# Reshaping a minibinder against ribosomal protein uL18

The target is bacterial uL18, a protein of the large ribosomal subunit that associates with 5S ribosomal RNA.

Target sequence: MISKPDKNKVRQKRHGRVRKNISGTAECPRLNVFRSNKNIYAQLIDDVAGVTLASASTLDKEISGGNKTEQASAVGALVAKRAVDKGVKEVVFDRGGYLYHGRVAALAEAARENGLEF

The starting design is a helical minibinder of 86 residues.

Starting sequence: SSFFEKLRSIIIALLREFLAGDKELLNIAVNIVENGKFSKNEFLSLFKALGKYSGDEEEFRRKIEMVIDDEDDDPEMVSFLREVLQ

The predicted pose of the binder on its target:
């Protein structure tokens, strides 16, 4: 008699599949977000070519002052401006496994306000 | 701006994560949370209910821990979220 499936295996499969379904192209790059405790990073990635088209982070000189959320907004604005300078308008947002909340949400909203469509 | 507005933002993000497969239910749940007035204990019950009925309680707990990390400069919020995990 076959026992029931391993619950941990099913959970891991769902988790991994969600992450692999988001991909960028030159015409519609992936806006990927990564954060650490003190910093937040945004990249526009063409997954077909394997290149980053634009990036910004709290490590940029242009980003100074404010709390973590205000800095995330500044990063979103900066990456959007850099993307628009390269002719990018439409992106697919990849929250990197983070909830759409806090710094990740602030970054995304600022990117929209500064010309990115997603 | 307030503690309760932050709780509302967090629970809505969790609803969007765990109810993504049922758009009608998601829209109803988000509308109730956006327009409802909830005490702190009622929010606690909402968070715990979502965790219990999410279909993936371990992933729910992991998402709460990620929010705690993001809110590490807000002791009241951290205390509430740890109570959710009890």
């Amino acid at each position: 008699m076959i026992s029931k499936p391993d619950k941990n295996k099913v959970r891991q499969k769902r988790h991994g599949r969600v992450r692999k379904n988001i991909s960028g192209t030159a015409e519609c790059p992936r806006l990927n977000v990564f954060r650490s405790n003190k910093n937040i990073y945004a990249q526009l990635i063409d997954d077909v070519a394997g290149v980053t088209l634009a990036s910004a982070s709290t490590l940029d000189k242009e980003i100074s002052g404010g709390n973590k959320t205000e800095q995330a907004s500044a990063v979103g604005a900066l990456v959007a401006k850099r993307a628009v300078d390269k002719g990018v308008k439409e992106v697919v947002f990849d929250r990197g496994g983070y909830l759409y909340h806090g710094r990740v949400a602030a970054l995304a909203e600022a990117a929209r306000e500064n010309g990115l469509e997603f | 701006s307030s503690f309760f507005e932050k709780l509302r933002s967090i629970i809505i993000a969790l609803l969007r994560e765990f109810l993504a497969g049922d758009k009608e239910l998601l829209n109803i749940a988000v509308n109730i949370v956006e327009n409802g007035k909830f005490s702190k204990n009622e929010f606690l019950s909402l968070f715990k209910a979502l965790g219990k009925y999410s279909g993936d309680e371990e992933e729910f707990r992991r998402k709460i821990e990620m929010v705690i990390d993001d809110e590490d400069d807000d002791p009241e919020m951290v205390s509430f979220l740890r109570e959710v995990l009890q």

The site on uL18 centers on a loop carrying Arg95, Gly97, Tyr98, Leu99, Tyr100, His101 and Gly102. Around it lie basic residues: Arg17 and Arg19 in another loop, Arg35 on a strand, and Lys68 and Arg103 in helices. The binder meets this surface mainly through helices 1 and 4.

All structures and shifts in binding described here are computed, and no experiment has confirmed them. Each mutant is compared with the parent sequence, meaning the best design up to that point.

## p.Ser9Arg

The p.Ser9Arg change leaves predicted binding about the same. In helix 1, Ser9 donates or accepts a hydrogen bond with the target's His101, whereas arginine finds no lasting partner. The binder repositions, and new helix 4 contacts with the target's Tyr98, His101 and Gly102 may offset the loss. Ser9 stays.

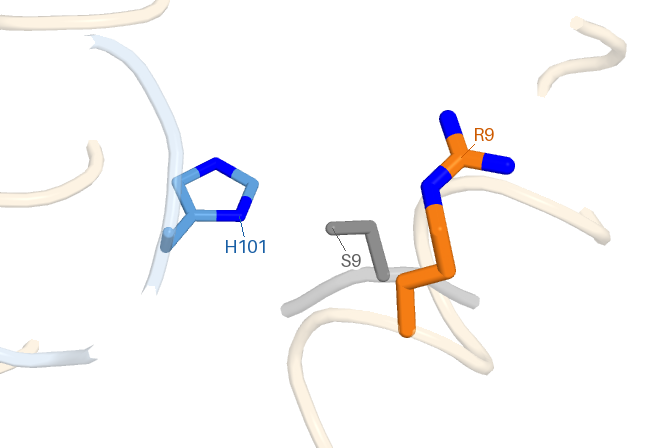
The p.Ser9Arg change near target His101, with the old side chain in gray, the new one in orange and target residues in blue. Here and below, any dashes link polar atoms that lie close in one sampled model; some don't hold up in repeat predictions, and the text doesn't count them.

## p.Met66Gln

The p.Met66Gln change gives a predicted gain. Met66, in helix 4, hydrogen-bonds to the target's Arg35 through its own backbone. Glutamine keeps that bond, rests against the target's Arg35, Tyr98 and Leu99, and adds a hydrogen bond to the Leu99 backbone. Its advantage is probably that it combines a similar reach with an amide tip able to pair with an exposed loop backbone.

The binder also resettles, bringing its Val67 against the target's His101 while Ser9 loses its bond there. This mutant becomes the parent sequence.

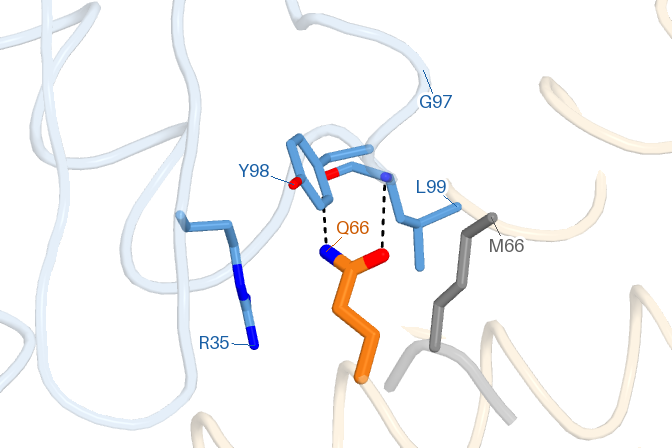
The p.Met66Gln change with target Arg35, Gly97, Tyr98 and Leu99.

## p.Asp56Asn/p.Asp69Glu

The p.Asp56Asn/p.Asp69Glu mutant scores level with the parent sequence. The binder's loop residue Asp56 only grazes the target's Arg17, and asparagine makes no consistent contact. In helix 4, the longer Glu69 turns a marginal contact with the target's Arg35 into a salt bridge. A new ion pair thus need not bring a net gain, and neither change is kept.

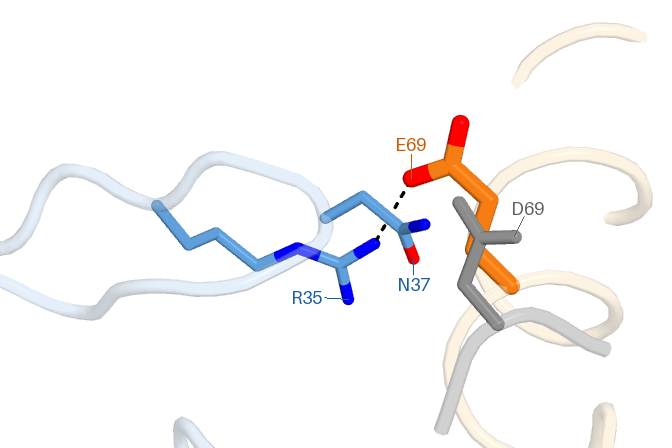
The p.Asp69Glu change with target Arg35 and Asn37.

## p.Glu59Thr/p.Gln66Ile/p.Asp72Ala

Together, p.Glu59Thr/p.Gln66Ile/p.Asp72Ala are predicted to weaken binding. Position 59 in helix 4 stays on the fringe of the target's Arg17. Ile66 still touches the target's Tyr98 but loses Arg35 and Leu99, and its hydrocarbon side chain cannot hydrogen-bond to the loop backbone. Ala72, in the binder loop after helix 4, gives up a salt bridge to the target's Lys68. The losses at position 66 are a plausible cause, though the changes cannot be separated. All are discarded.

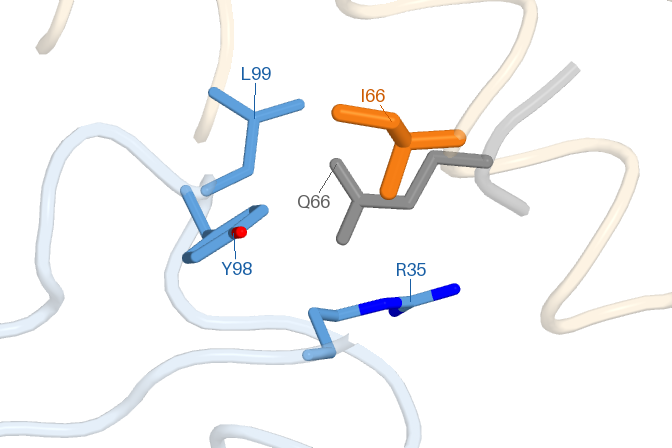
The p.Gln66Ile change with target Arg35, Tyr98 and Leu99.

## p.Ala13Ser/p.Gln66Thr

A predicted loss follows p.Ala13Ser/p.Gln66Thr. In helix 1, serine trades alanine's nonpolar contact with the target's Leu99 for a hydrogen bond to the backbone of Tyr100. Thr66 retains only its backbone bond to the target's Arg35. Threonine is polar but short and branched, which suggests that this position needs reach as well as polarity, although Ser13 may share the blame. The parent sequence stands.

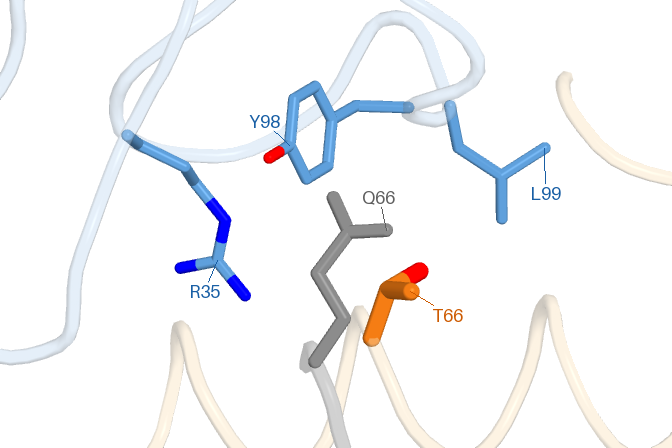
The p.Gln66Thr change with target Arg35, Tyr98 and Leu99.

## p.Glu71Asp

With p.Glu71Asp, predicted binding hardly moves. Glu71 in helix 4 hydrogen-bonds to the target's His101, and aspartate, one carbon shorter, only brushes it. That bond appears to contribute little. Glu71 is retained.

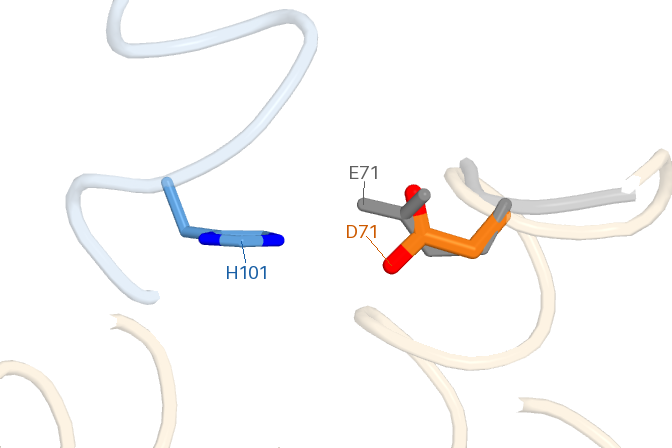
The p.Glu71Asp change beside target His101.

## p.Glu17Pro

The p.Glu17Pro change is predicted to diminish binding sharply. The binder's Glu17, in helix 1, forms a salt bridge with the target's Arg95 and lies against Leu99. With proline, the complex cannot be modelled reliably. Proline removes the charge and lacks the backbone NH that sustains a helix, so it may damage both the contact and its support. It is rejected.

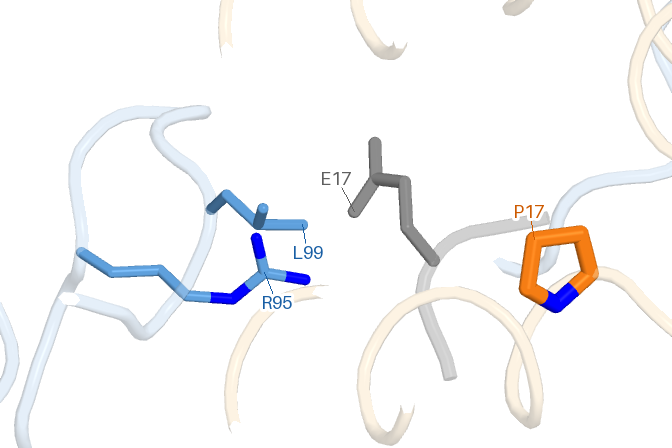
The p.Glu17Pro mutant laid onto the earlier design's pose, with target Arg95 and Leu99.

## p.Phe18Tyr/p.Asp72Ser

The p.Phe18Tyr/p.Asp72Ser pair is neutral in the prediction. Phe18 in helix 1 leans on the target's Arg17 and Asp72 pairs with the target's Lys68, while neither replacement holds a stable contact. Both interactions seem dispensable here, which points away from Ala72 as the main cause of the earlier loss. The parent sequence is unchanged.

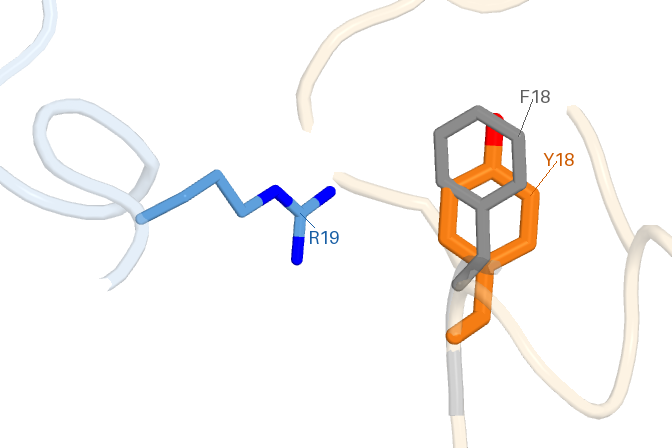
The p.Phe18Tyr change near target Arg19, with the old binder laid onto the new pose.

## p.Asp69Gln/p.Asp70Trp

The p.Asp69Gln/p.Asp70Trp mutant scores far below the parent sequence, and its placement on the target becomes uncertain. In helix 4, Asp69 makes only glancing contacts, but Asp70 forms salt bridges with the target's Arg35 and Arg103 and sits against Gly102. The mutant removes both negative charges and puts a bulky ring where a small acid meets the arginines. Trp70 is the likelier culprit, given the contacts at stake. Neither change goes forward.

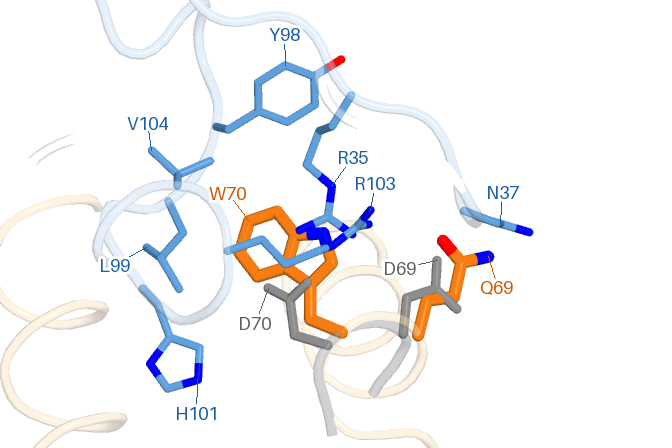
The p.Asp69Gln/p.Asp70Trp mutant laid onto the earlier design's pose, with target residues including Arg35, His101 and Arg103.

## p.Ile10Ala/p.Glu17Asp

The p.Ile10Ala/p.Glu17Asp pair is predicted to strengthen binding. Both changes shorten side chains in helix 1. Ala10 largely withdraws from the target's His101, which now meets the binder's Ala13. Asp17 preserves the salt bridge to the target's Arg95 and the contact with Leu99.

Elsewhere, the binder's Glu71 loses its bond to His101, and its Lys63 loses a bond to the target's Gly97 backbone and ends up near the like-charged Arg95. Smaller side chains may let the helix seat better, but the contacts do not clearly explain the gain. Both changes enter the parent sequence.

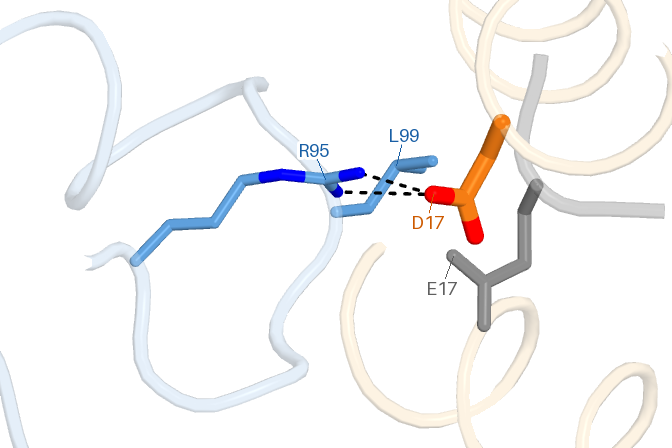
The p.Glu17Asp change with target Arg95 and Leu99.

## p.Asp17Glu/p.Asp70Thr/p.Asp72Gly

Combining p.Asp17Glu/p.Asp70Thr/p.Asp72Gly produces a large predicted loss, with no dependable model of the complex. Glutamate at binder position 17 has already supported an interface, and position 72 has tolerated losing its salt bridge. Suspicion therefore falls mostly on Thr70, which has no charge to offer the target's Arg35 and Arg103. The mutant is dropped.

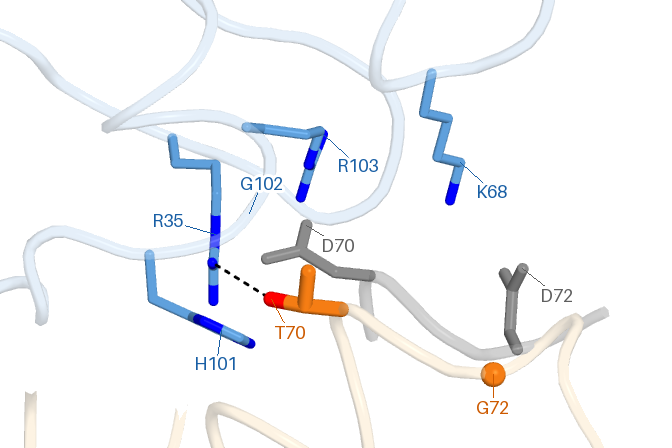
The p.Asp70Thr and p.Asp72Gly changes with target Arg35, Lys68, His101, Gly102 and Arg103.

## p.Ser9Thr

For p.Ser9Thr, the prediction shows no appreciable difference. The binder moves, but threonine, like the serine it replaces, only skims the target's His101. As with arginine, this position looks permissive. Ser9 remains.

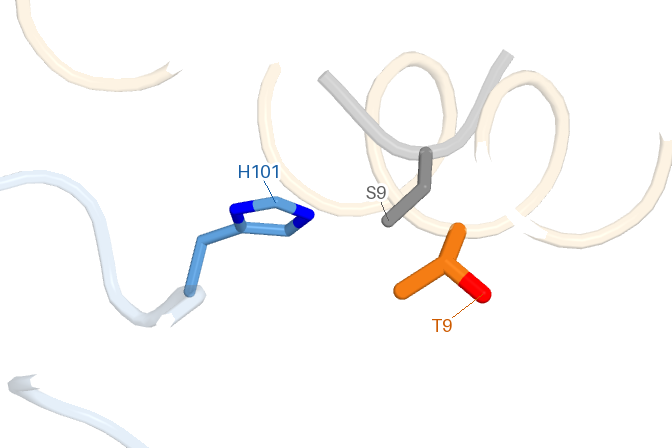
The p.Ser9Thr change beside target His101.

## p.Ser9Glu/p.Lys63His

The p.Ser9Glu/p.Lys63His mutant scores above the parent sequence. Glu9 stays at the margin of the target's His101. In helix 4, histidine keeps the contact with the target's Leu99 and, being mostly uncharged, removes the positive charge that Lys63 held near Arg95. The binder's Glu59 also gains a salt bridge to the target's Arg17.

Relief of repulsion is an attractive explanation, but both changes make the binder more negative against a basic surface, so either could help. Both are carried forward.

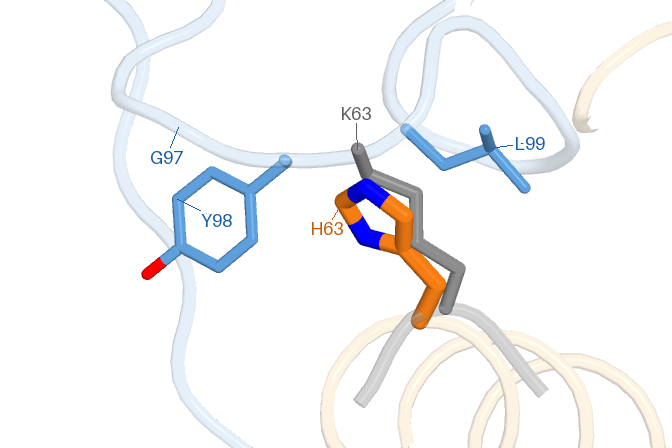
The p.Lys63His change with target Gly97, Tyr98 and Leu99.

## p.Ala20Glu/p.Ile28Lys/p.Asp72Glu

The p.Ala20Glu/p.Ile28Lys/p.Asp72Glu changes are predicted to boost binding. In the loop after helix 1, Ala20 has no regular partner, whereas glutamate reaches the target's Arg19 and Arg95 to form salt bridges. Position 28 in helix 2 is off the interface before and after. Glu72 keeps the salt bridge to the target's Lys68 and also lies along that residue.

As the binder adjusts, its Asp17 rests against Arg95, its Phe18 backbone bonds to the target's Arg17, and its Asp70 bonds to His101. Backbone bonds from binder Gln66 to Arg35 and from binder Asp69 to Lys68 disappear. Glu20 offers the most evident new chemistry, though its share is not isolated. All three changes join the parent sequence.

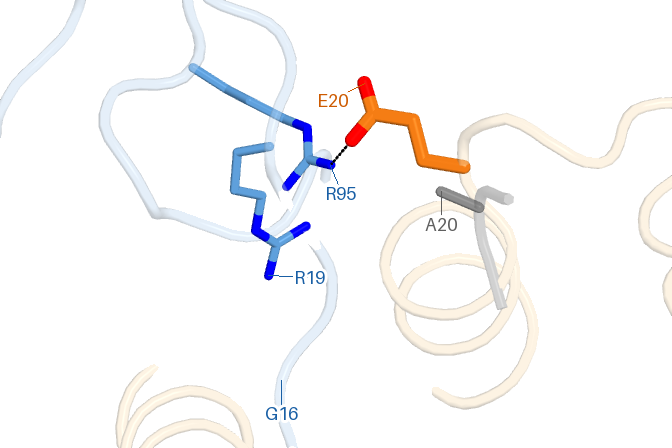
The p.Ala20Glu change with target Gly16, Arg19 and Arg95.

## p.Phe18Asp/p.His63Phe/p.Gln66Tyr

A steep predicted loss accompanies p.Phe18Asp/p.His63Phe/p.Gln66Tyr, and no trustworthy binding arrangement emerges. In the parent sequence, His63 and Gln66 both touch the target's Leu99, and Gln66 bonds to its backbone. Larger aromatic rings could crowd this loop and forfeit that bond. Asp18 might also unsettle helix 1 by replacing a large hydrophobic residue. The causes remain entangled, and none of the changes is kept.

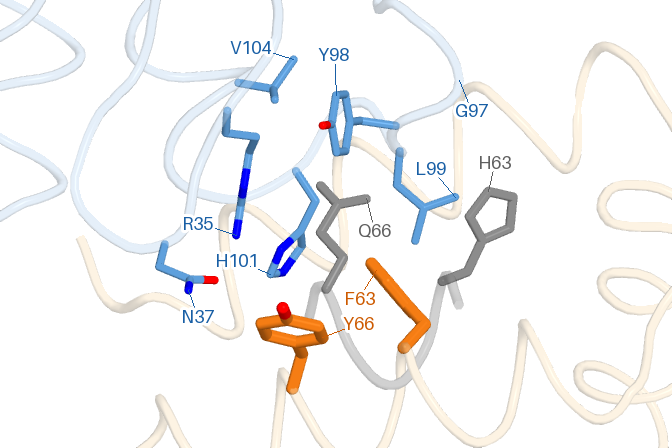
The p.His63Phe and p.Gln66Tyr changes laid onto the earlier design's pose, with target residues including Arg35, Tyr98 and Leu99.

## p.Asp70Gly

On its own, p.Asp70Gly is predicted to weaken binding greatly. The binder's Asp70 bridges the target's Arg35 and Arg103, hydrogen-bonds to His101 and touches Gly102. Glycine sustains none of this, and the binder is displaced. Glycine may also loosen helix 4, but similar losses in the mutants carrying tryptophan or threonine here suggest that the missing carboxylate is the common cause. Asp70 stays.

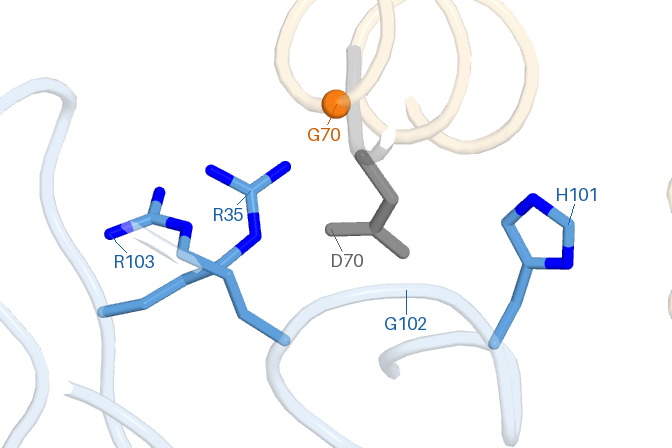
The p.Asp70Gly change with target Arg35, His101, Gly102 and Arg103.

## The resulting design

The best design carries p.Ser9Glu/p.Ile10Ala/p.Glu17Asp/p.Ala20Glu/p.Ile28Lys/p.Lys63His/p.Met66Gln/p.Asp72Glu. It scores far above the starting design, and its interface is modelled with confidence.

Final sequence: SSFFEKLREAIIALLRDFLEGDKELLNKAVNIVENGKFSKNEFLSLFKALGKYSGDEEEFRRHIEQVIDDEEDDPEMVSFLREVLQ

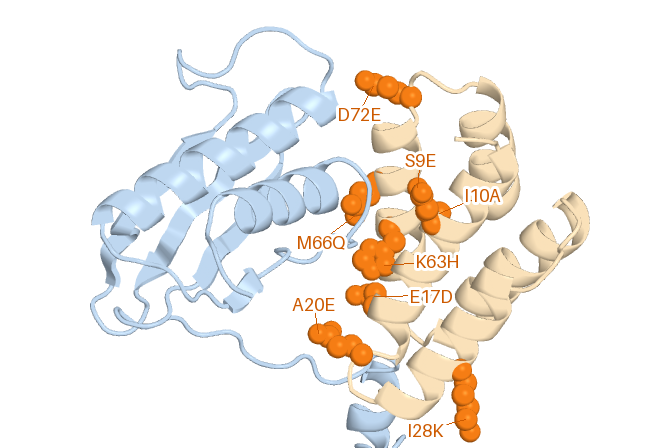
The whole final complex, with the target in pale blue, the binder in pale orange and side chains that differ from the start as orange spheres.

## What uL18 wants from a binder

The predictions favor a snug fit to the target's central loop, flanked by acids that meet the surrounding basic residues. On one flank, the binder's Asp70 is the best-supported anchor, joining Asp69 against the target's Arg35 and Arg103, while Glu72 pairs with the target's Lys68. On the other, the binder's Asp17 and Glu20 engage the target's Arg19 and Arg95, and its Asp17 and Glu59 reach the target's Arg17.

In the middle, the models favor glutamine at binder position 66, long enough to lie against the target's Tyr98 and Leu99 and able to bond to the loop backbone. The binder's Leu14 and His63 also cover Leu99, and its Ala13 and Val67 cover His101. Binder positions 9, 71 and 72 appear more forgiving.

The predictions argue most directly against removing the acid at position 70 or placing proline at 17. With less certainty, because other changes came along, they also disfavor branched side chains at 66, bulky aromatics at 63 and 66, and a positive charge near the target's Arg95.